# Editing a minibinder against a fungal chromo domain protein

The surface this binder covers is a patch of strands and loops, where aromatic and aliphatic side chains lie alongside several charged ones. It belongs to a chromo domain-containing protein from the Colletotrichum acutatum species complex, and the sequence used may be just one domain of it. The binder, a helical protein of 94 residues, meets the patch mainly with helices 1 and 4.

Target sequence: MIDCILGRWRKNLFFLRWLDGSYGWEPRKNILDQDLIRAFEADYNGFDIGVDVLGSRLKSGRLEFRLHWAGRPSSEDAWVGENEVSPRLVCRHKPEKKQKKRKRRIPR

Starting binder: SNMSDRELFDFLKDLLDRIEEAIEDGDKQRVSEAINEFKEALRGDKDLQSFVERTMRERGVDEDTAVFMYMMGMLQGLAHKLRREAGESSSSSQ

In silico complex, binder last:
Amino acid sequence: MIDCILGRWRKNLFFLRWLDGSYGWEPRKNILDQDLIRAFEADYNGFDIGVDVLGSRLKSGRLEFRLHWAGRPSSEDAWVGENEVSPRLVCRHKPEKKQKKRKRRIPR
Amino acid sequence: SNMSDRELFDFLKDLLDRIEEAIEDGDKQRVSEAINEFKEALRGDKDLQSFVERTMRERGVDEDTAVFMYMMGMLQGLAHKLRREAGESSSSSQ
Repeated sequence: MIDCILGRWRKNLFFLRWLDGSYGWEPRKNILDQDLIRAFEADYNGFDIGVDVLGSRLKSGRLEFRLHWAGRPSSEDAWVGENEVSPRLVCRHKPEKKQKKRKRRIPR
Repeated sequence: SNMSDRELFDFLKDLLDRIEEAIEDGDKQRVSEAINEFKEALRGDKDLQSFVERTMRERGVDEDTAVFMYMMGMLQGLAHKLRREAGESSSSSQ
């Protein structure tokens, strides 16, 4: 029983969390719940797995995110538009119930 | 590394395509073989090692899955970089 879709590789391979907390990859054809796929894909299917969100900003009224791609040097970190990242990126990479992501940013 | 961004992209894309096909076929041996080819190419890269250790600890996934996630990040980053470079240079192309 699928808890949630955490990411998609290209068009056919989904990274899933099962209700028992385990993770796995399944091809599209093995996911019978079409509503789950449709809900996931209704959001912009941009960067998700293998990407870290380092921060956010408003630039000319547009929300942007600072991304780091795994395996790439920090010199390639970049600001991308909100429409270029999966809205669930942060949720997919951490438990939602705790700590770091629920806290307000600490002023410097 | 001596590989250009395009060469690295093509290498990663080939391996990731093979992993996708292997998973669709249920063939764990071919998944492991492609992941091992990647690990050989990096030869104990410390960034890979650190990412894998952290990902296994934090997400409870096995090593091959952590390596697979790293490869996806690399390919996505390269694709983004190459797409931006092509977009910047192709504004006048037909």

Every structure and every shift in binding described here comes from computation, with no measurement to confirm it. Each trial makes one edit to the template, meaning the best design so far, and is compared with it.

## Trial 1: R59Q

Binder R59, in helix 3, only grazes the target's F15 and Y23. Replacing it with glutamine is predicted to be tolerated, with no gain. Q59 forms a backbone hydrogen bond with target Y23, but this marginal position seems to have little need of a positive charge. The starting design remains the template.

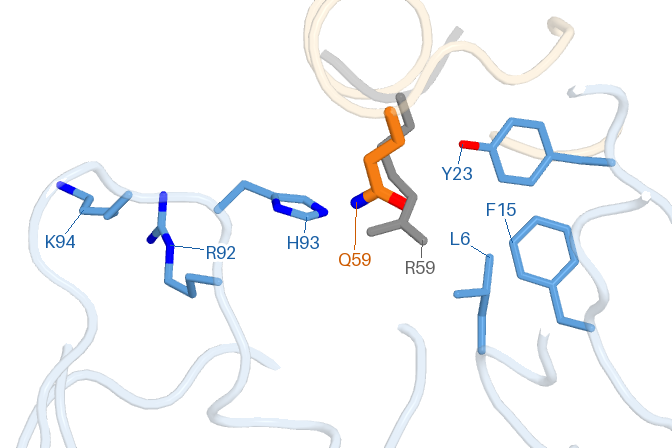
R59Q near target F15 and Y23, with the old side chain gray, the new one orange and target residues blue. Here and below, any dashes link polar atoms that lie close in one sampled model; the text counts only contacts that most of the models share.

## Trial 2: E24H

In helix 1, binder E24 lies at the fringe of target N12, P27 and K29. With histidine there, computed binding holds steady. H24 rests against target K29 and makes a backbone hydrogen bond with it, contacts that are probably too peripheral to matter. The edit is not kept.

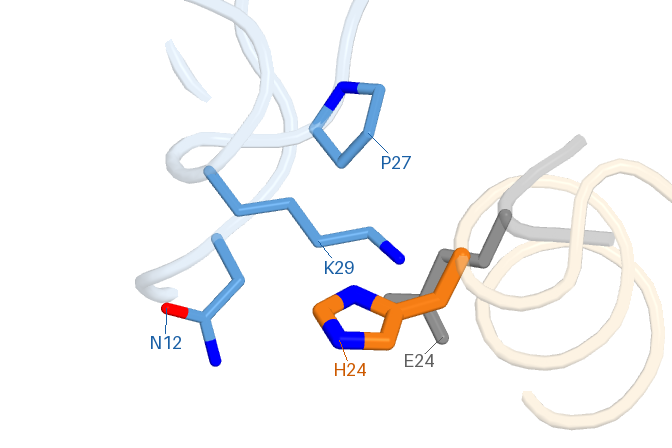
E24H beside target N12, P27 and K29.

## Trial 3: L78Y

This edit puts tyrosine in place of binder L78, which leans on target R72 from helix 4. The variant ranks level with the template and is set aside. Y78 leans on the same arginine, apparently no more usefully. Elsewhere, binder R54 gains a salt bridge with target D52, while binder D5 nears the like charge of target E76.

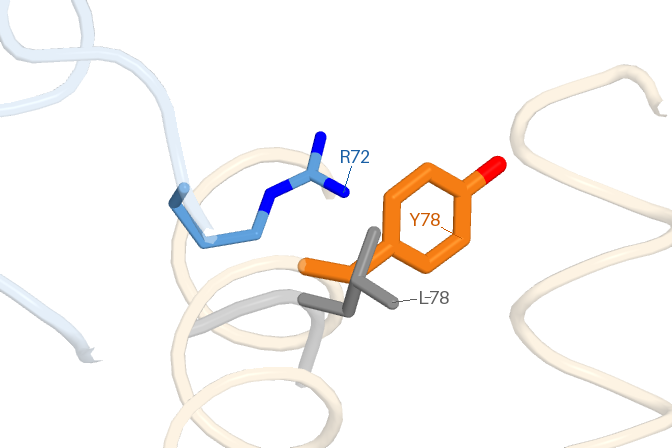
L78Y next to target R72.

## Trial 4: F51Y

Binder F51, in helix 3, sits against target A70, and tyrosine adds a hydroxyl to its ring. Predicted binding is about the same. Y51 keeps the contact with A70, and binder V61 now reaches target F15. The shared ring likely does the same job in both residues, and the template is unchanged.

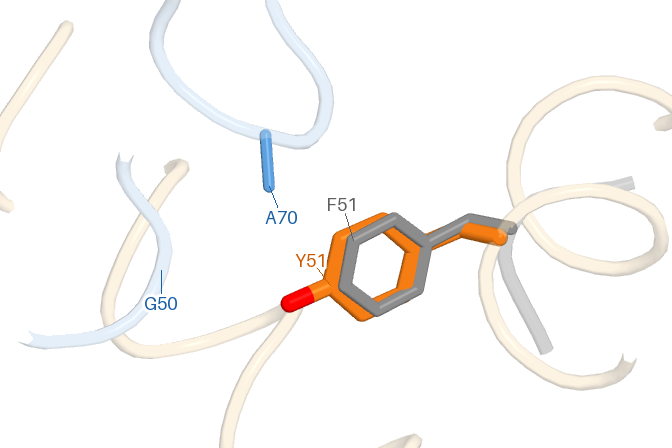
F51Y with target G50 and A70.

## Trial 5: D17N

Binder D17, in helix 1, forms a salt bridge with target R10. Its neutral counterpart, asparagine, is predicted to be tolerated. N17 hydrogen bonds to the same arginine, which suggests that a polar partner is enough here. Binder H80 also loses touch with target F47. The template keeps D17.

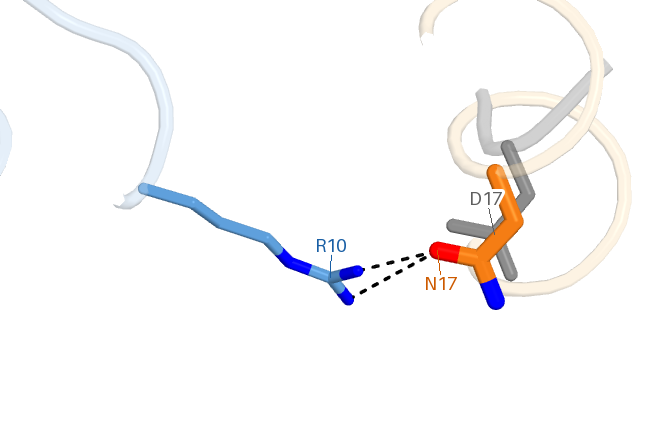
D17N facing target R10.

## Trial 6: Y70F

The ring of binder Y70, in helix 4, lies over target A70 and G71. Removing its hydroxyl leaves computed binding where it was. F70 covers the same loop residues, so the ring is probably the useful part. The edit is not carried forward.

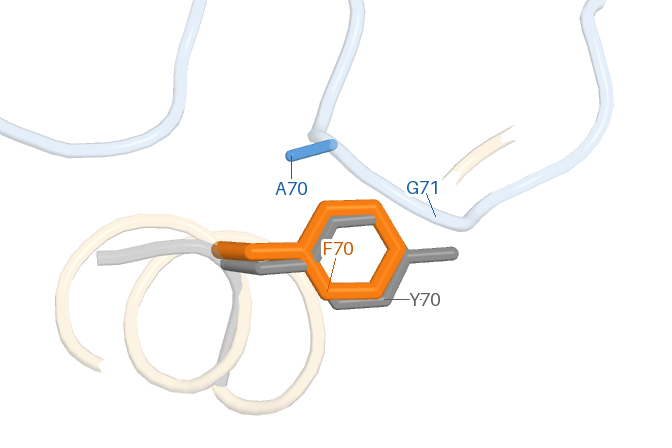
Y70F over target A70 and G71.

## Trial 7: M69H

Binder M69, in helix 4, nestles against target F15 and I49. Exchanging it for histidine is predicted to be advantageous, and M69H enters the template.

H69 retains both contacts and also reaches target W25, touching it and forming a hydrogen bond. Histidine offers a flat ring together with polar nitrogens, a combination that plausibly suits this aromatic patch better than a flexible methionine. The salt bridge between binder R54 and target D52 appears too, though it brought no evident benefit in trial 3.

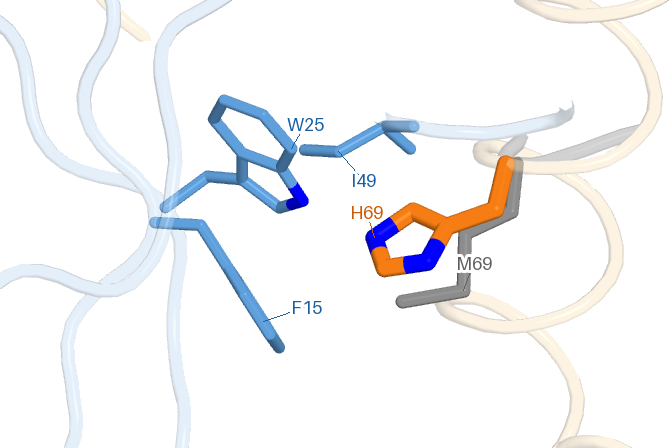
M69H among target F15, W25 and I49.

## Trial 8: M74A

From helix 4, binder M74 touches target G71 and shares a backbone-to-backbone hydrogen bond with target A70. Trimmed to alanine, it gives a design that ranks about the same. The G71 contact goes, as does a hydrogen bond from binder E24 to target N12. The backbone bond survives, which may be why the long side chain is dispensable. M74 stays in the template.

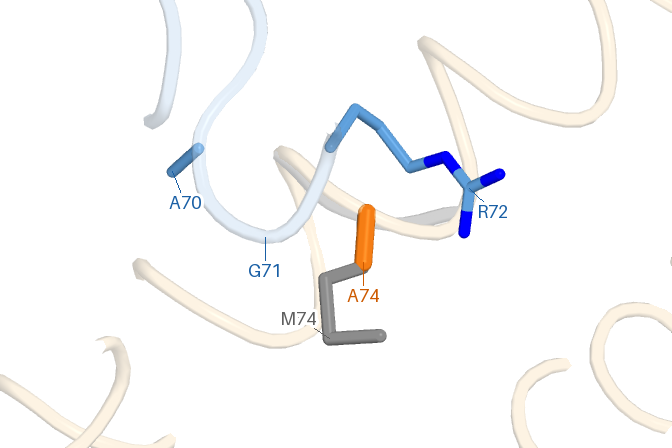
M74A beside target A70, G71 and R72.

## Trial 9: F68W

Binder F68, in helix 4, rests on target W25, and this edit enlarges it to tryptophan. Computed binding goes down, so F68 is retained.

W68 touches target L13 as well as W25, and binder R59 gains a backbone hydrogen bond with target Y23. However, neighbouring binder H69 loses both its packing and its hydrogen bond with W25, and the bond between binder E24 and target N12 disappears. The larger ring probably crowds H69 away from its partner.

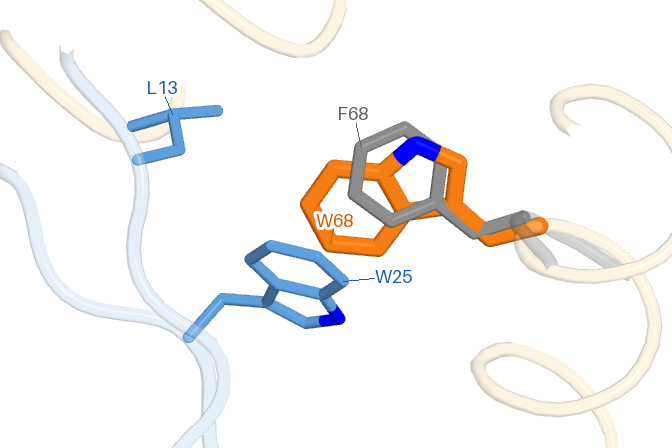
F68W against target L13 and W25.

## Trial 10: Y70R

Arginine now replaces binder Y70, the ring covering target A70 and G71. Predicted binding is far weaker, and the edit is dropped.

R70 keeps contact with G71 but not A70. Binder E24 trades its hydrogen bond to target N12 for contact with target P27, and binder M74 meets target R72. Since phenylalanine is tolerated at this position, the likely problem is swapping a flat, largely nonpolar cover for a flexible, charged chain.

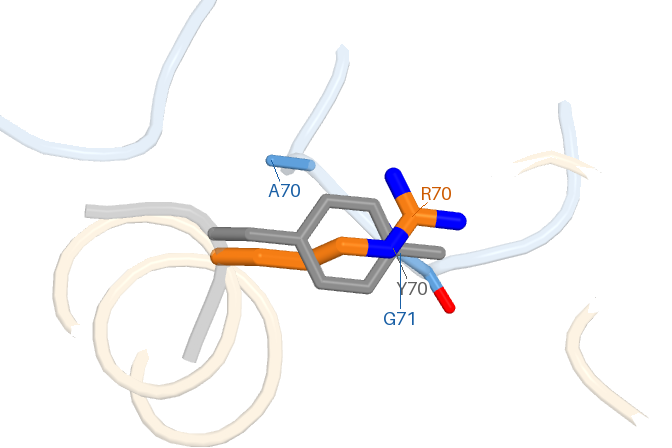
Y70R at target A70 and G71.

## Trial 11: M72L

Binder M72 reaches from helix 4 into a hydrophobic cluster of target W9, W25 and I49. The leucine variant is a poorer predicted binder and is discarded. L72 touches all the same residues, so the contacts alone do not explain the loss. Perhaps unbranched methionine fits between the tryptophans more closely than shorter, branched leucine can.

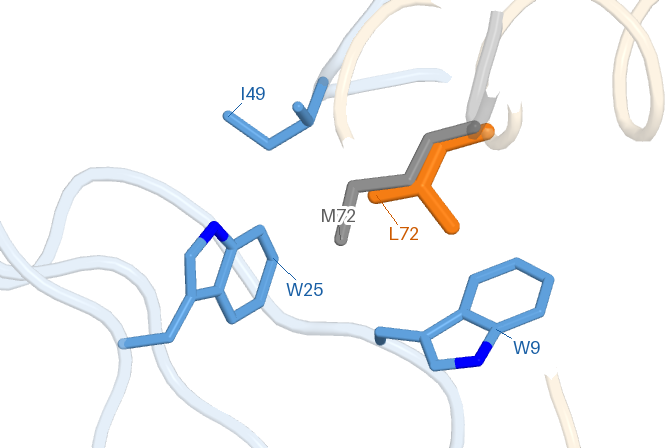
M72L among target W9, W25 and I49.

## Trial 12: R54N

In the template, binder R54 in helix 3 pairs with target D52 through a salt bridge. Substituting asparagine makes no appreciable difference to predicted binding. N54 has no lasting contact with the target, implying that the bridge contributes little, as is common when water competes for both charges. The template is left alone.

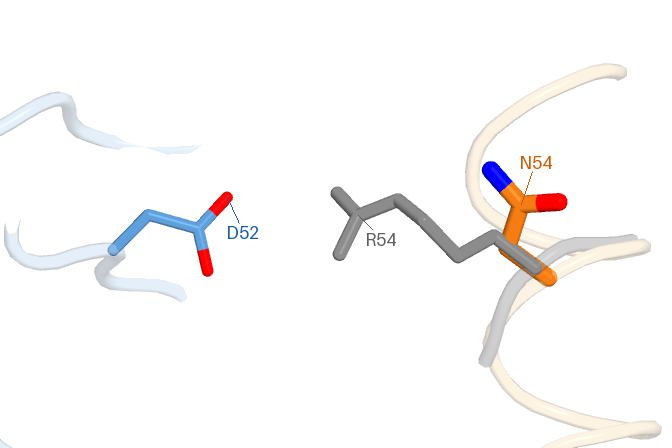
R54N near target D52.

## Trial 13: K81D

Binder K81, in helix 4, lies against target E76 and forms a salt bridge with it, but is also close to the positive target R72. Reversing its charge is predicted to be tolerated. D81 still touches E76, now as a like charge, and binder D5 moves near E76 too. With both signs of charge nearby, the target may have little preference here. K81 is retained.

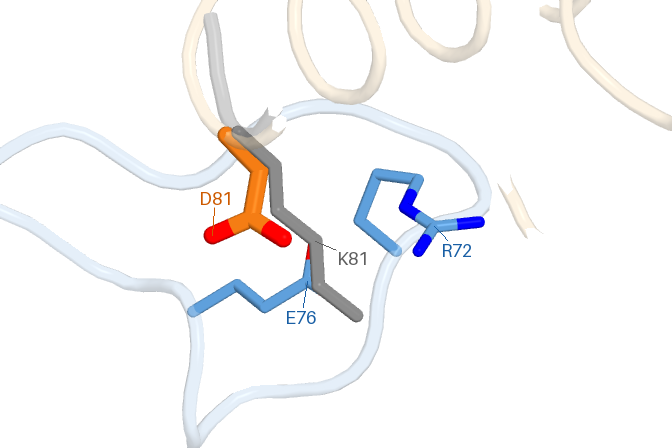
K81D with target R72 and E76.

## Trial 14: F51Y

Binder F51, resting on target A70, is again changed to tyrosine, this time in the template carrying H69. The design ranks higher, and F51Y is carried forward.

Y51 rests on A70 just as phenylalanine does, so the contacts offer no explanation. Because the same edit was neutral in trial 4, its benefit may depend on H69, or may partly reflect variation between predictions.

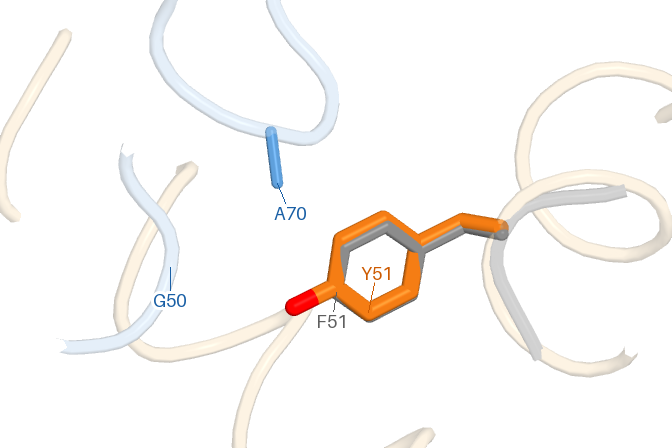
F51Y beside target G50 and A70.

## Trial 15: H80S

Binder H80, in helix 4, lies against the rings of target F47 and W69. Shrinking it to serine leaves the ranking essentially unchanged. S80 only brushes those rings, suggesting that close packing here adds little. The edit is not adopted.

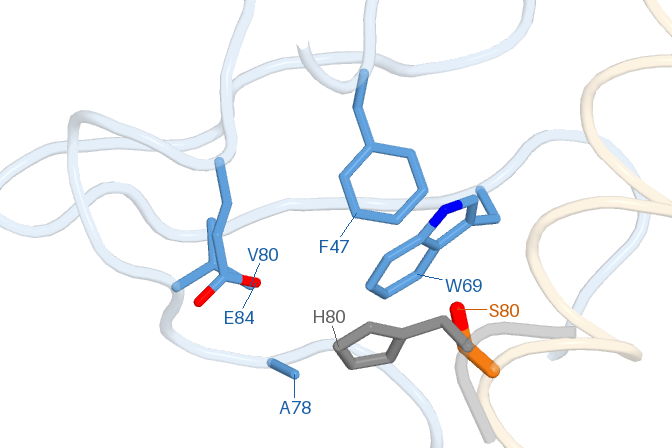
H80S near target F47 and W69.

## Trial 16: L16K

Binder L16, in helix 1, presses against target W9. Lysine in its place is predicted to be severely damaging, and the template keeps leucine.

K16 leaves W9 and makes only glancing contact with target L6 and F15. Binder D17 and E20 both lose their salt bridges with target R10, and binder I23 comes away from target W25. A charge at this hydrophobic contact probably unseats helix 1 as a whole.

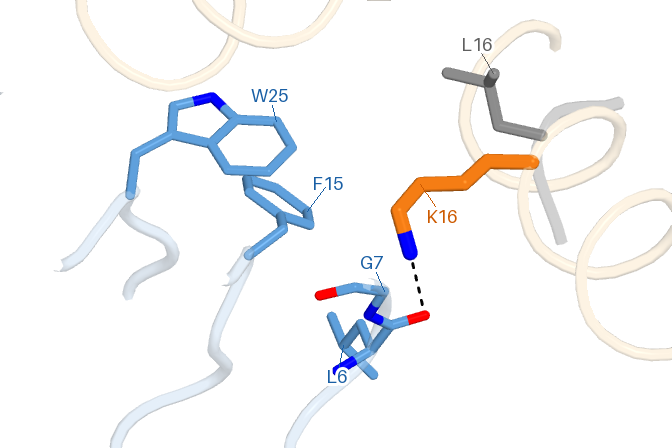
L16K near target L6, G7, F15 and W25, with the old binder laid onto the new pose.

## Trial 17: Y70F

Binder Y70, still covering target A70 and G71, loses its hydroxyl once more, now alongside Y51 and H69. Computed binding neither rises nor falls appreciably. F70 preserves both contacts, supporting the inference that either ring serves. The template stays as it is.

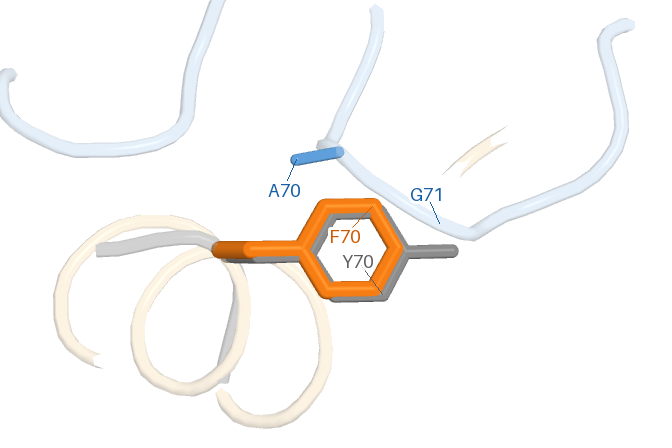
Y70F against target A70 and G71.

## Trial 18: H80L

Here leucine replaces binder H80, the neighbour of target F47 and W69. The result is an equally good predicted binder and is not taken forward. L80 lies against both rings, while binder K81 stops packing against target E76. With histidine, serine and leucine all comparable, this position appears permissive.

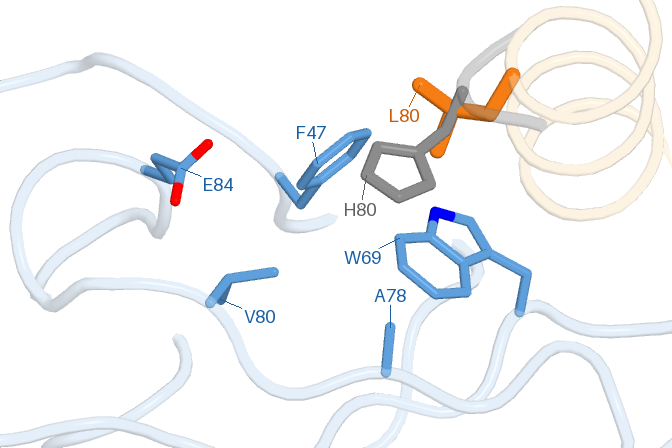
H80L beside target F47 and W69.

## Trial 19: Q76A

Binder Q76, in helix 4, touches target W9 and F47 and hydrogen bonds to the backbone of target I49. Cutting it back to alanine makes predicted binding weaker, so glutamine stays.

A76 keeps only the F47 contact. Glutamine likely earns its place by filling space beside W9 while its amide satisfies a backbone group, although this edit cannot separate the two roles.

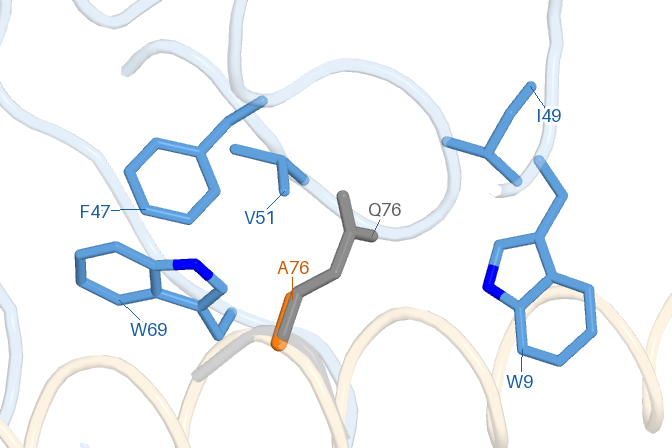
Q76A among target W9, F47 and I49.

## The final design and what the target favors

The best design carries M69H and F51Y. It ranks far higher than the starting binder, and its interface is predicted with confidence.

Final binder: SNMSDRELFDFLKDLLDRIEEAIEDGDKQRVSEAINEFKEALRGDKDLQSYVERTMRERGVDEDTAVFHYMMGMLQGLAHKLRREAGESSSSSQ

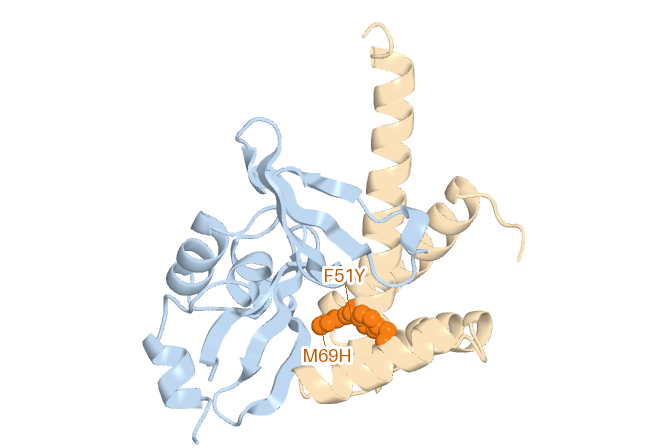
The final complex, with the target pale blue, the binder pale orange and the side chains that differ from the start as orange spheres.

The predictions favor a close fit to the hydrophobic patch around target W9, F15, W25 and I49. On the binder, that means nonpolar leucine at 16, phenylalanine at 68 and flexible methionine at 72. Polar groups are favored where they have a partner within this patch: binder H69 bonds to target W25, and binder Q76 to the backbone of target I49.

Over the target's A70 and G71 loop, the predictions favor an aromatic ring at binder position 70, either tyrosine or phenylalanine. Tyrosine is also preferred at binder position 51, though that gain appears only in the design with H69.

Binder positions 17, 24, 54, 59, 74, 78, 80 and 81 accept the substitutions tried, and the salt bridges at 17, 54 and 81 each seem expendable. The predictions argue most strongly against a positive charge at binder position 16 or 70, and also against a bulkier ring at 68, branched leucine at 72 and the loss of the glutamine side chain at 76.